Interviewer: The target is an acyl-CoA thioesterase from an Actinomycetota bacterium.

Target sequence: MYVARVALRWSDMDALGHINNSEYLRYLEQARIEFLADAAAAGVRREAGLLVARHEVDYRKPMPYRREPVEIATWVDKIGTTSFTFGHEVIADEVVHARARTVIVCIDEQSRPTPVPTSLRKHLEGFTR

Starting minibinder sequence: SHMARYSVEVYIRRADGSERLVQITIDADDDDIATVGDMAQNVNLDPDAGEYIVKVIIERLDN

The two are predicted to dock like this:
């Protein structure tokens, strides 16, 4: 399981003092960027584009602003031929505030689905649950 | 990046435990899913029924 720490901004709050639900997608995107940057540092080559095909978010508990970063747990639920699925949990103070699944499709230069590159597939296998 | 069409499902729970679904279609850049998420939050909620959003599903339609 991969864990990213993502800082919140005070301006992310809604009028009720809780993090706006739409901001979770931005936090999840940051966690995916960090996952992929670490994959690159581990030798995974950038051989395909990546597109989000599907995003599911379950909002479990409102999250107040806090100065400390939140933790975003990320794992791989499935690796298909041209796609893979991340699972996520957004955690603050041991409370799961949201759960998510994100389906990512690997694409070529014409935005057509292409097989998950071998180096990426092997890296993803290290994070399966 | 390309313009893409997204199907968005917003699940809304009421204080009495019942749920309703709002289905919308949004056109946006294919690398700007956060903007699609912003639009999903603009659904009208009934405060007298104690409505709140419990789940959002965003799916790209043309890939």
């Amino acid at each position: 399981m991969y864990v990213a720490r993502v800082a919140l901004r005070w301006s992310d709050m809604d009028a009720l003092g809780h993090i706006n639900n739409s901001e979770y997608l931005r936090y999840l995107e940051q966690a995916r960027i960090e996952f992929l940057a670490d994959a690159a540092a581990a030798g995974v080559r950038r051989e395909a584009g990546l597109l989000v095909a599907r995003h599911e978010v379950d909002y479990r508990k409102p999250m107040p602003y806090r100065r400390e970063p939140v933790e975003i747990a990320t794992w791989v639920d499935k690796i298909g031929t041209t796609s893979f699925t991340f699972g996520h949990e957004v955690i603050a103070d041991e409370v799961v505030h949201a759960r998510a699944r994100t389906v990512i499709v690997c694409i070529d230069e014409q935005s057509r689905p292409t097989p998950v590159p071998t180096s990426l597939r092997k890296h993803l296998e290290g994070f399966t649950r | 990046s390309h313009m893409a069409r997204y199907s968005v499902e917003v699940y809304i729970r009421r204080a009495d435990g019942s749920e309703r679904l709002v289905q919308i279609t949004i056109d946006a850049d294919d690398d700007d899913i956060a903007t699609v998420g912003d639009m999903a939050q603009n659904v009208n909620l009934d405060p007298d029924a104690g409505e709140y959003i419990v789940k959002v599903i965003i799916e790209r339609l043309d890939n």

Designer: Every structure and change in binding described here is a prediction, not a measurement.

Interviewer: What does Val56Phe + Ile57Asp do to the binder?

Designer: Predicted binding is greatly reduced. In the parent sequence, both residues lie on the binder's third strand. Val56 pairs its backbone with target Val57 and touches target Tyr59, while Ile57 rests against target Glu56. The candidate cannot be placed reliably, so crowding by the ring and repulsion between the acids are only possible explanations.

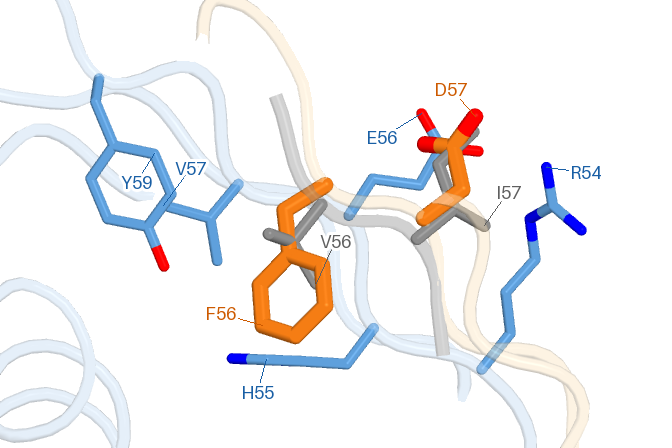
Val56Phe + Ile57Asp is overlaid on the parent pose near target Glu56, Val57 and Tyr59, with old side chains gray, new ones orange and target residues blue. Dashes in these pictures mark polar contacts in a single prediction; the discussion ignores those that don't recur across predictions.

Interviewer: How does Gln41Thr + Ile58Trp fare?

Designer: It sharply reduces predicted binding. Gln41, on the binder's first helix, originally meets target Asn21 and Ser22, and Ile58, on the third strand, makes a backbone hydrogen bond with target His55. No dependable bound arrangement emerges afterward. Threonine tends to suit helices poorly and tryptophan needs much more room, so either could contribute.

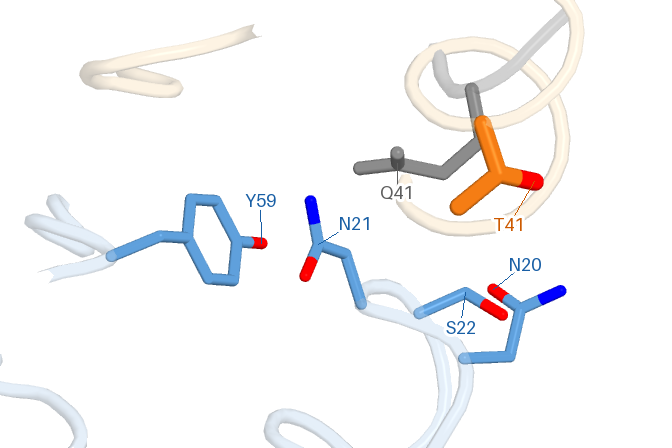
Gln41Thr is overlaid on the parent pose beside target Asn20, Asn21, Ser22 and Tyr59.

Interviewer: What about His2Ser + Ile57Thr?

Designer: Predicted binding is essentially unchanged, and the parent sequence stays. Binder position 2, in a loop, has no lasting target contact with either side chain. Thr57 touches target Glu56 as isoleucine does, and both have the beta-branched shape that suits strands. Binder Lys55 loses its salt bridge to target Asp58 with no evident net cost.

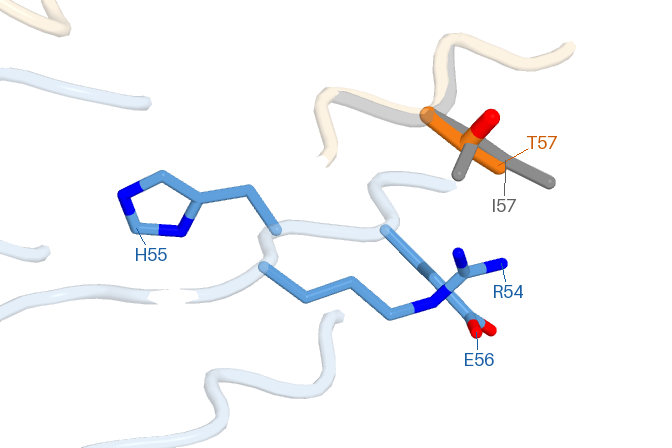
Ile57Thr is shown with target Arg54, His55 and Glu56.

Interviewer: And Glu59Asp + Arg60Glu, farther along the third strand?

Designer: That pair reduces predicted binding. The shorter Asp59 keeps the salt bridge to target Arg54. Glu60 preserves the backbone bond and packing with target Ala53, but lacks arginine's contact with target Leu51. The lost reach may matter, although the two replacements are not separated.

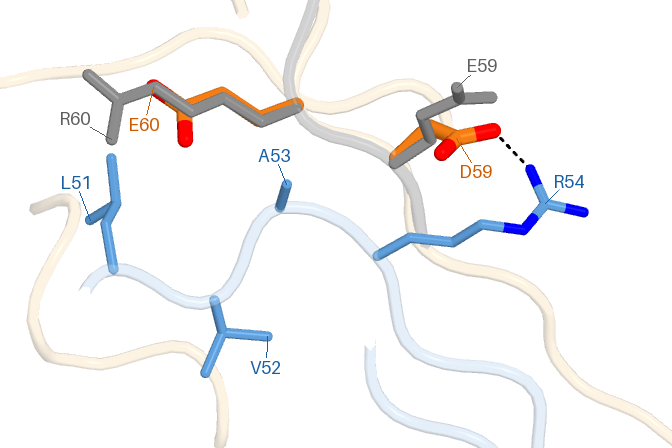
Glu59Asp + Arg60Glu appears beside target Leu51, Val52, Ala53 and Arg54.

Interviewer: What happens with Ile58Tyr + Arg60Tyr?

Designer: Predicted binding is reduced. Both backbone bonds survive, Tyr60 still covers target Leu51 and Ala53, and Tyr58 adds packing against target Leu25 and His55. However, binder Ile33 loses target Val52, and binder Asp38 comes close to another negative charge, target Glu23. Fitting the rings in may shift the helix unfavorably.

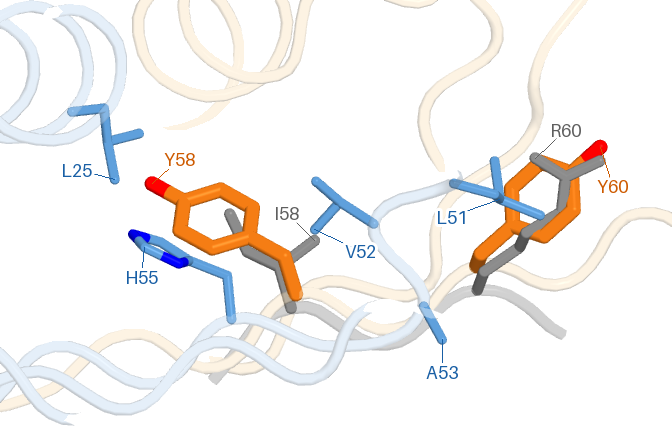
Ile58Tyr + Arg60Tyr is drawn with target Leu25, Leu51, Ala53 and His55.

Interviewer: How about Thr35Gly + Gly37Leu, in the first helix?

Designer: Predicted binding is improved, and this candidate becomes the parent sequence. Position 35 only grazes target Arg26 before and after. Gly37 hardly reaches target Ser22 and Leu25, whereas leucine settles against both. Binder Gln41 trades its contact with target Ser22 for a hydrogen bond to Asn20, and binder Val56 gains packing against target Val57. Leucine plausibly fills a gap, though the gain belongs to the pair.

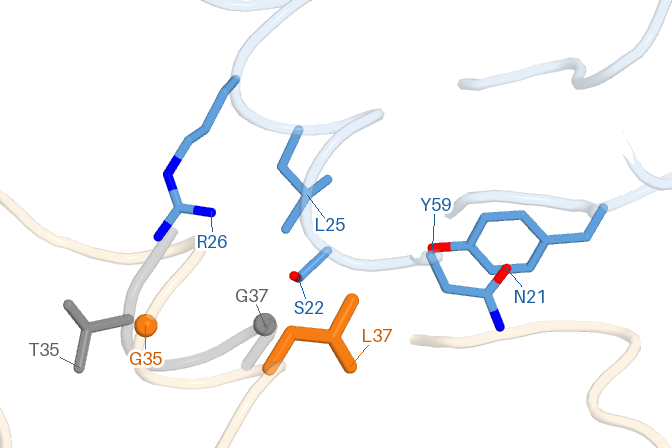
Thr35Gly + Gly37Leu is shown with target Ser22, Leu25 and Arg26.

Interviewer: From there, what does Leu37Trp + Val54Trp give?

Designer: A large reduction in predicted binding. Trp37 keeps leucine's contacts, reaches target Val57, and hydrogen bonds to target Tyr59 and the Asn21 backbone. On the third strand, position 54 retains its backbone bond to target Tyr59. But binder Ala34 and Asp38 both lose target Arg26, and Asp38 also loses target Ser22. The added bulk seems to displace useful helix contacts.

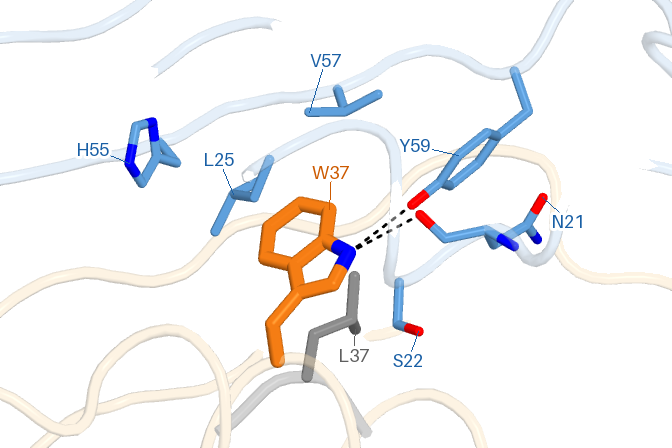
Leu37Trp sits among target Asn21, Ser22, Leu25, Val57 and Tyr59.

Interviewer: What comes of Leu37His + Gln41Asn?

Designer: This candidate has reduced predicted binding. His37 keeps leucine's packing partners and adds hydrogen bonds to target Tyr59 and the Ser22 backbone. Asn41 bonds to target Asn21 and Tyr59 instead of Asn20. Meanwhile, binder Ile33, Ala34 and Asp38 lose their respective contacts with target Val52, Arg26 and Ser22. New hydrogen bonds must repay the cost of shedding water, and these may not offset the losses.

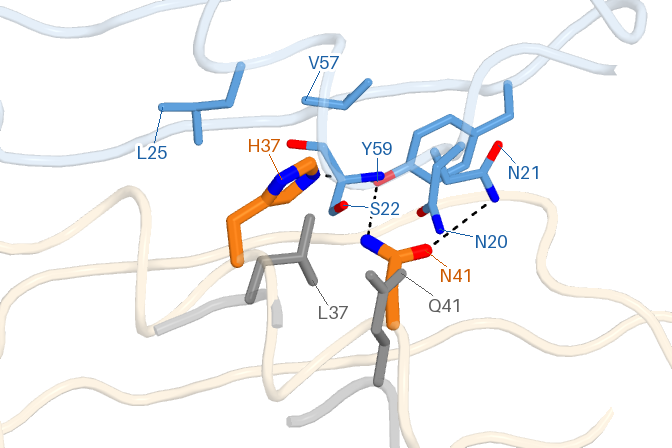
Leu37His + Gln41Asn is drawn near target Asn20, Asn21, Ser22, Leu25 and Tyr59.

Interviewer: And Val56Trp + Ile57Asn?

Designer: Predicted binding is strongly reduced. In the parent sequence, these strand residues lie along target Glu56, Val57 and Tyr59. The candidate adopts a different pose in which neither holds a target contact. As with phenylalanine, a large ring at binder position 56 may obstruct strand pairing, but both candidates also alter position 57.

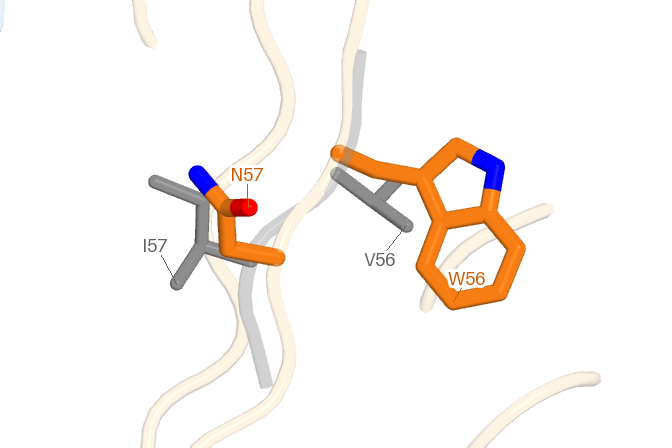
Val56Trp + Ile57Asn is shown with the old binder overlaid on the new pose and no target residue near enough to draw.

Interviewer: What is the effect of Ala34Tyr + Ile58Asn?

Designer: It greatly reduces predicted binding. On the helix, Ala34 touches target Arg26, while tyrosine also reaches target Leu25 and Glu29 and hydrogen bonds to Arg32. Asn58 keeps the backbone bond to target His55. Yet binder Ile33 loses target Val52 and His55, and binder Leu37 loses target Ser22. The ring may push the helix aside, or the polar asparagine may remove hydrophobic support.

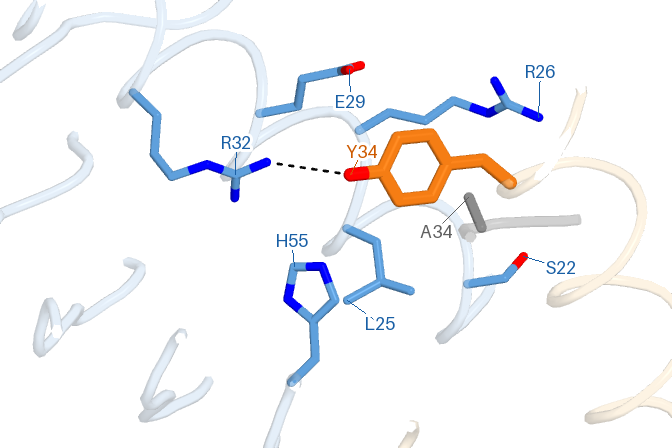
Ala34Tyr appears with target Leu25, Arg26, Glu29 and Arg32.

Interviewer: How does Gln41Met + Ile57Val compare with the parent sequence?

Designer: Its predicted binding is reduced. Met41 touches target Asn21 but has no amide to keep glutamine's hydrogen bond to target Asn20. Binder Val57 still meets target Glu56. The missing bond is a reasonable suspect, though not an isolated one.

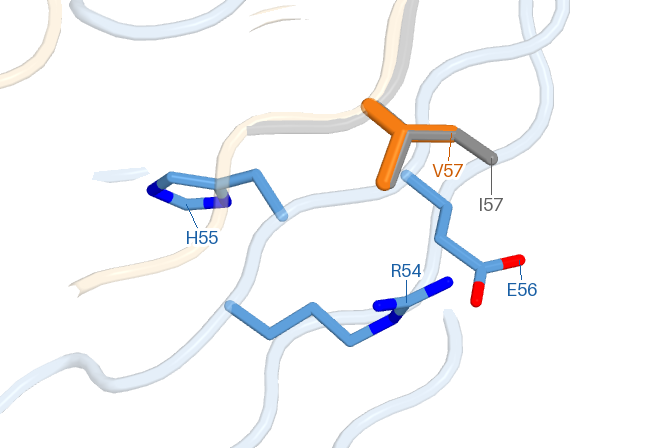
Ile57Val is shown beside target Arg54, His55 and Glu56.

Interviewer: What about Asp38Thr + Gln41Thr?

Designer: Predicted binding is reduced by a wide margin. Thr38 preserves the hydrogen bond to target Ser22 but, being neutral, gives up the salt bridge to target Arg26. Thr41 loses target Asn20 and only brushes Ser22. Binder Val56 also stops packing against target Val57. Lost charge, shorter reach and two beta-branched residues in a helix could all contribute.

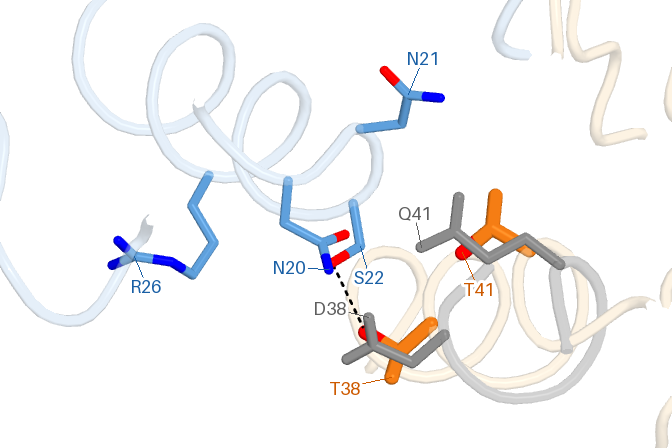
Asp38Thr + Gln41Thr is drawn with target Asn20, Asn21, Ser22 and Arg26.

Interviewer: Where does Ile57Ser + Arg60Ile lead?

Designer: To much reduced predicted binding. Ser57 still touches target Glu56, and Ile60 keeps arginine's contacts with target Leu51 and Ala53, backbone bond included. Only the packing of binder Val56 against target Val57 disappears, so the contacts do little to explain so large a drop.

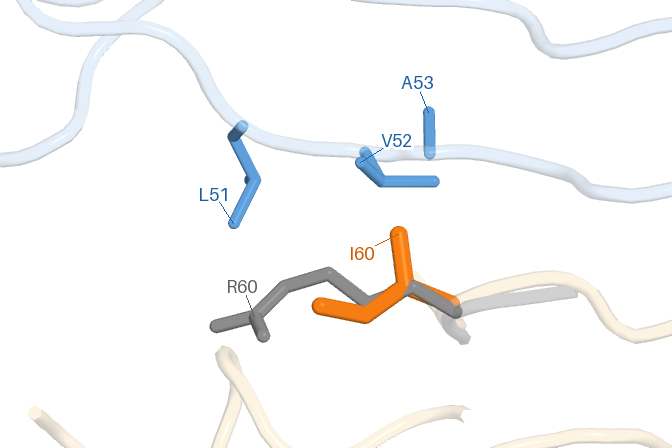
Ile replaces Arg in this view of Arg60Ile beside target Leu51, Val52 and Ala53.

Interviewer: And Gln41Met + Glu59Thr?

Designer: Together they reduce predicted binding. Methionine again exchanges the hydrogen bond to target Asn20 for contact with Asn21. Thr59 hydrogen bonds to target Arg54 where glutamate forms a salt bridge. An acid probably complements that arginine better, but either replacement could account for the result.

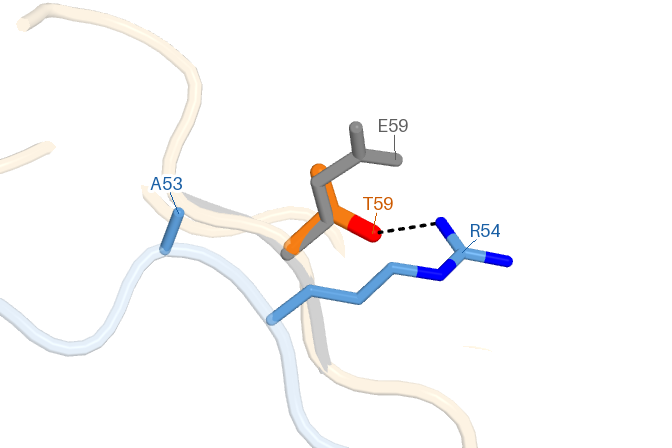
Glu59Thr is shown with target Ala53 and Arg54.

Interviewer: What does Val10Ile + Ile57Val do?

Designer: It improves predicted binding, and both replacements enter the parent sequence. Position 10, on the binder's first strand, has no persistent target contact either way, and position 57 keeps touching target Glu56, so the contacts offer no explanation. Isoleucine might improve the binder's internal packing. Ile57Val also appears in a poorer candidate with Gln41Met, so its own contribution remains uncertain.

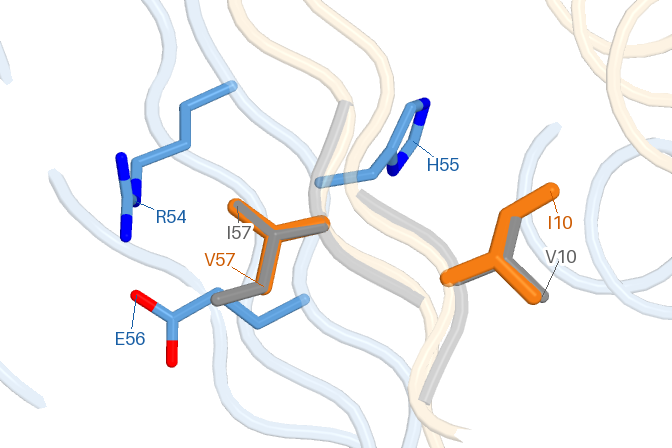
Val10Ile + Ile57Val is drawn with target Arg54, His55 and Glu56.

Interviewer: How does Ile33Leu + Gln41Lys turn out?

Designer: Predicted binding is reduced. On the helix, Ile33 lies against target Val52 and His55, while leucine retains only Val52. Lys41 keeps the hydrogen bond to target Asn20. Isoleucine's branching may fit this patch better, though the added charge could matter too.

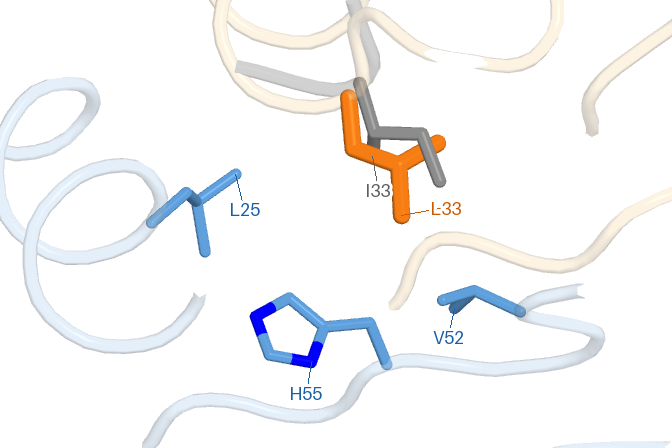
Ile33Leu appears beside target Leu25, Val52 and His55.

Interviewer: What about Gln41Lys + Asp48Ala?

Designer: That combination also reduces predicted binding. Lysine maintains the bond to target Asn20, and binder loop position 48 makes no sustained target contact before or after. Binder Ile33 loses target Val52, which suggests an indirect shift along the helix.

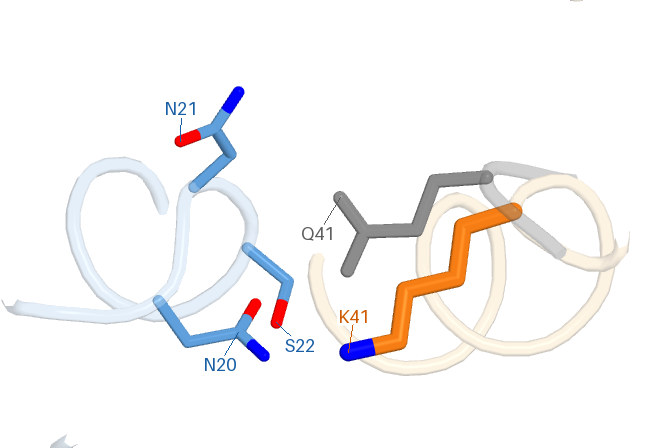
Gln41Lys is shown with target Asn20, Asn21 and Ser22.

Interviewer: And Ala28Gly + Gln41Lys?

Designer: Predicted binding is about unchanged, and neither replacement is kept. Position 28, on the binder's second strand, has no stable target contact in either form. Lys41 bonds to target Asn20 as glutamine does, so lysine appears tolerable in this combination.

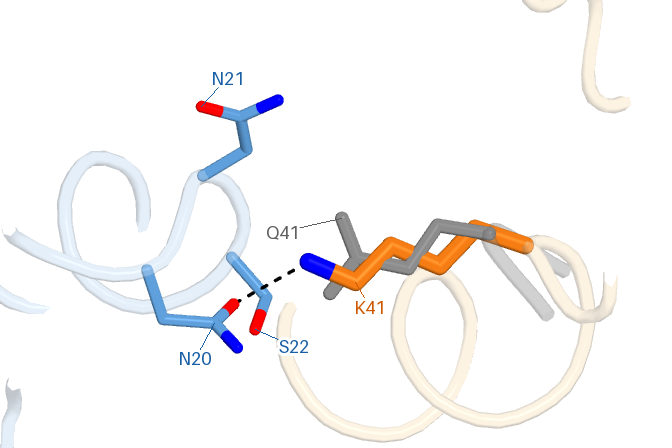
Target Asn20, Asn21 and Ser22 are drawn beside Gln41Lys.

Interviewer: What happens with Tyr6Phe + Gln41Lys?

Designer: Predicted binding is reduced. Position 6, on the binder's first strand, holds no regular target contact with or without its hydroxyl. Lys41 now only skims target Asn20, and binder Ile33 loses target Val52. Among the lysine candidates, every reduction coincides with a lost contact at binder position 33, which is suggestive but does not establish a cause.

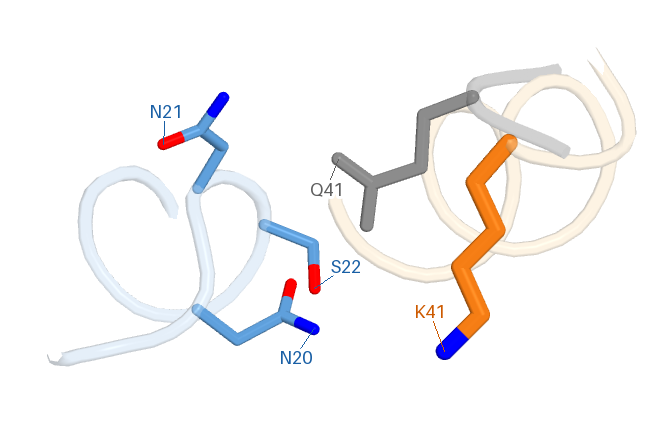
Gln41Lys appears near target Asn20, Asn21 and Ser22.

Interviewer: Which design comes out best overall?

Designer: The one carrying Val10Ile + Thr35Gly + Gly37Leu + Ile57Val. Its predicted binding is greatly improved over the start, and its interface is modelled with confidence.

Its sequence is: SHMARYSVEIYIRRADGSERLVQITIDADDDDIAGVLDMAQNVNLDPDAGEYIVKVVIERLDN

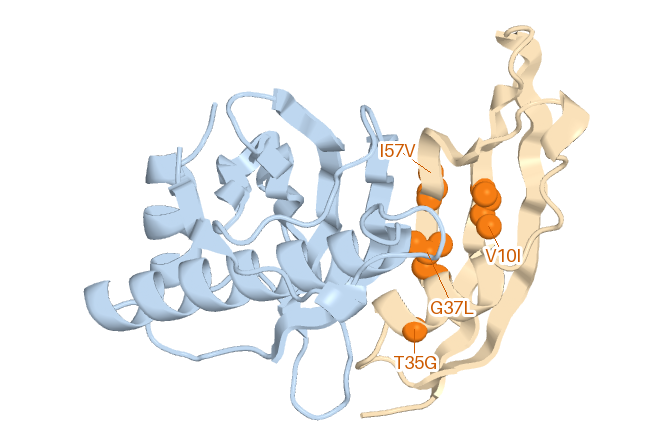
The whole final complex has the target in pale blue and the binder in pale orange, with side chains that differ from the start as orange spheres.

Interviewer: What does this target want from a binder?

Designer: The predictions favor a paired strand with a closely fitted helix beside it. Binder Val54, Val56, Ile58 and Arg60 make backbone hydrogen bonds to target Tyr59, Val57, His55 and Ala53, respectively. The favored binder strand has compact, beta-branched side chains at 54 and 56 through 58, an acid at 59 for target Arg54, and arginine at 60 reaching target Leu51.

On the helix, they favor isoleucine at 33 against target Val52 and His55, a small residue at 34, and leucine at 37 against target Ser22 and Leu25. Binder Asp38, joined by loop residue Asp32, supplies negative charge for target Arg26, while glutamine at 41 hydrogen bonds to target Asn20.

Because the replacements come in pairs, individual preferences remain inferences. Still, the predictions argue against aromatic bulk at binder positions 34, 37, 54, 56 and 58, against removing the acids at 38 and 59, and against gaining new contacts at the expense of those the helix already makes.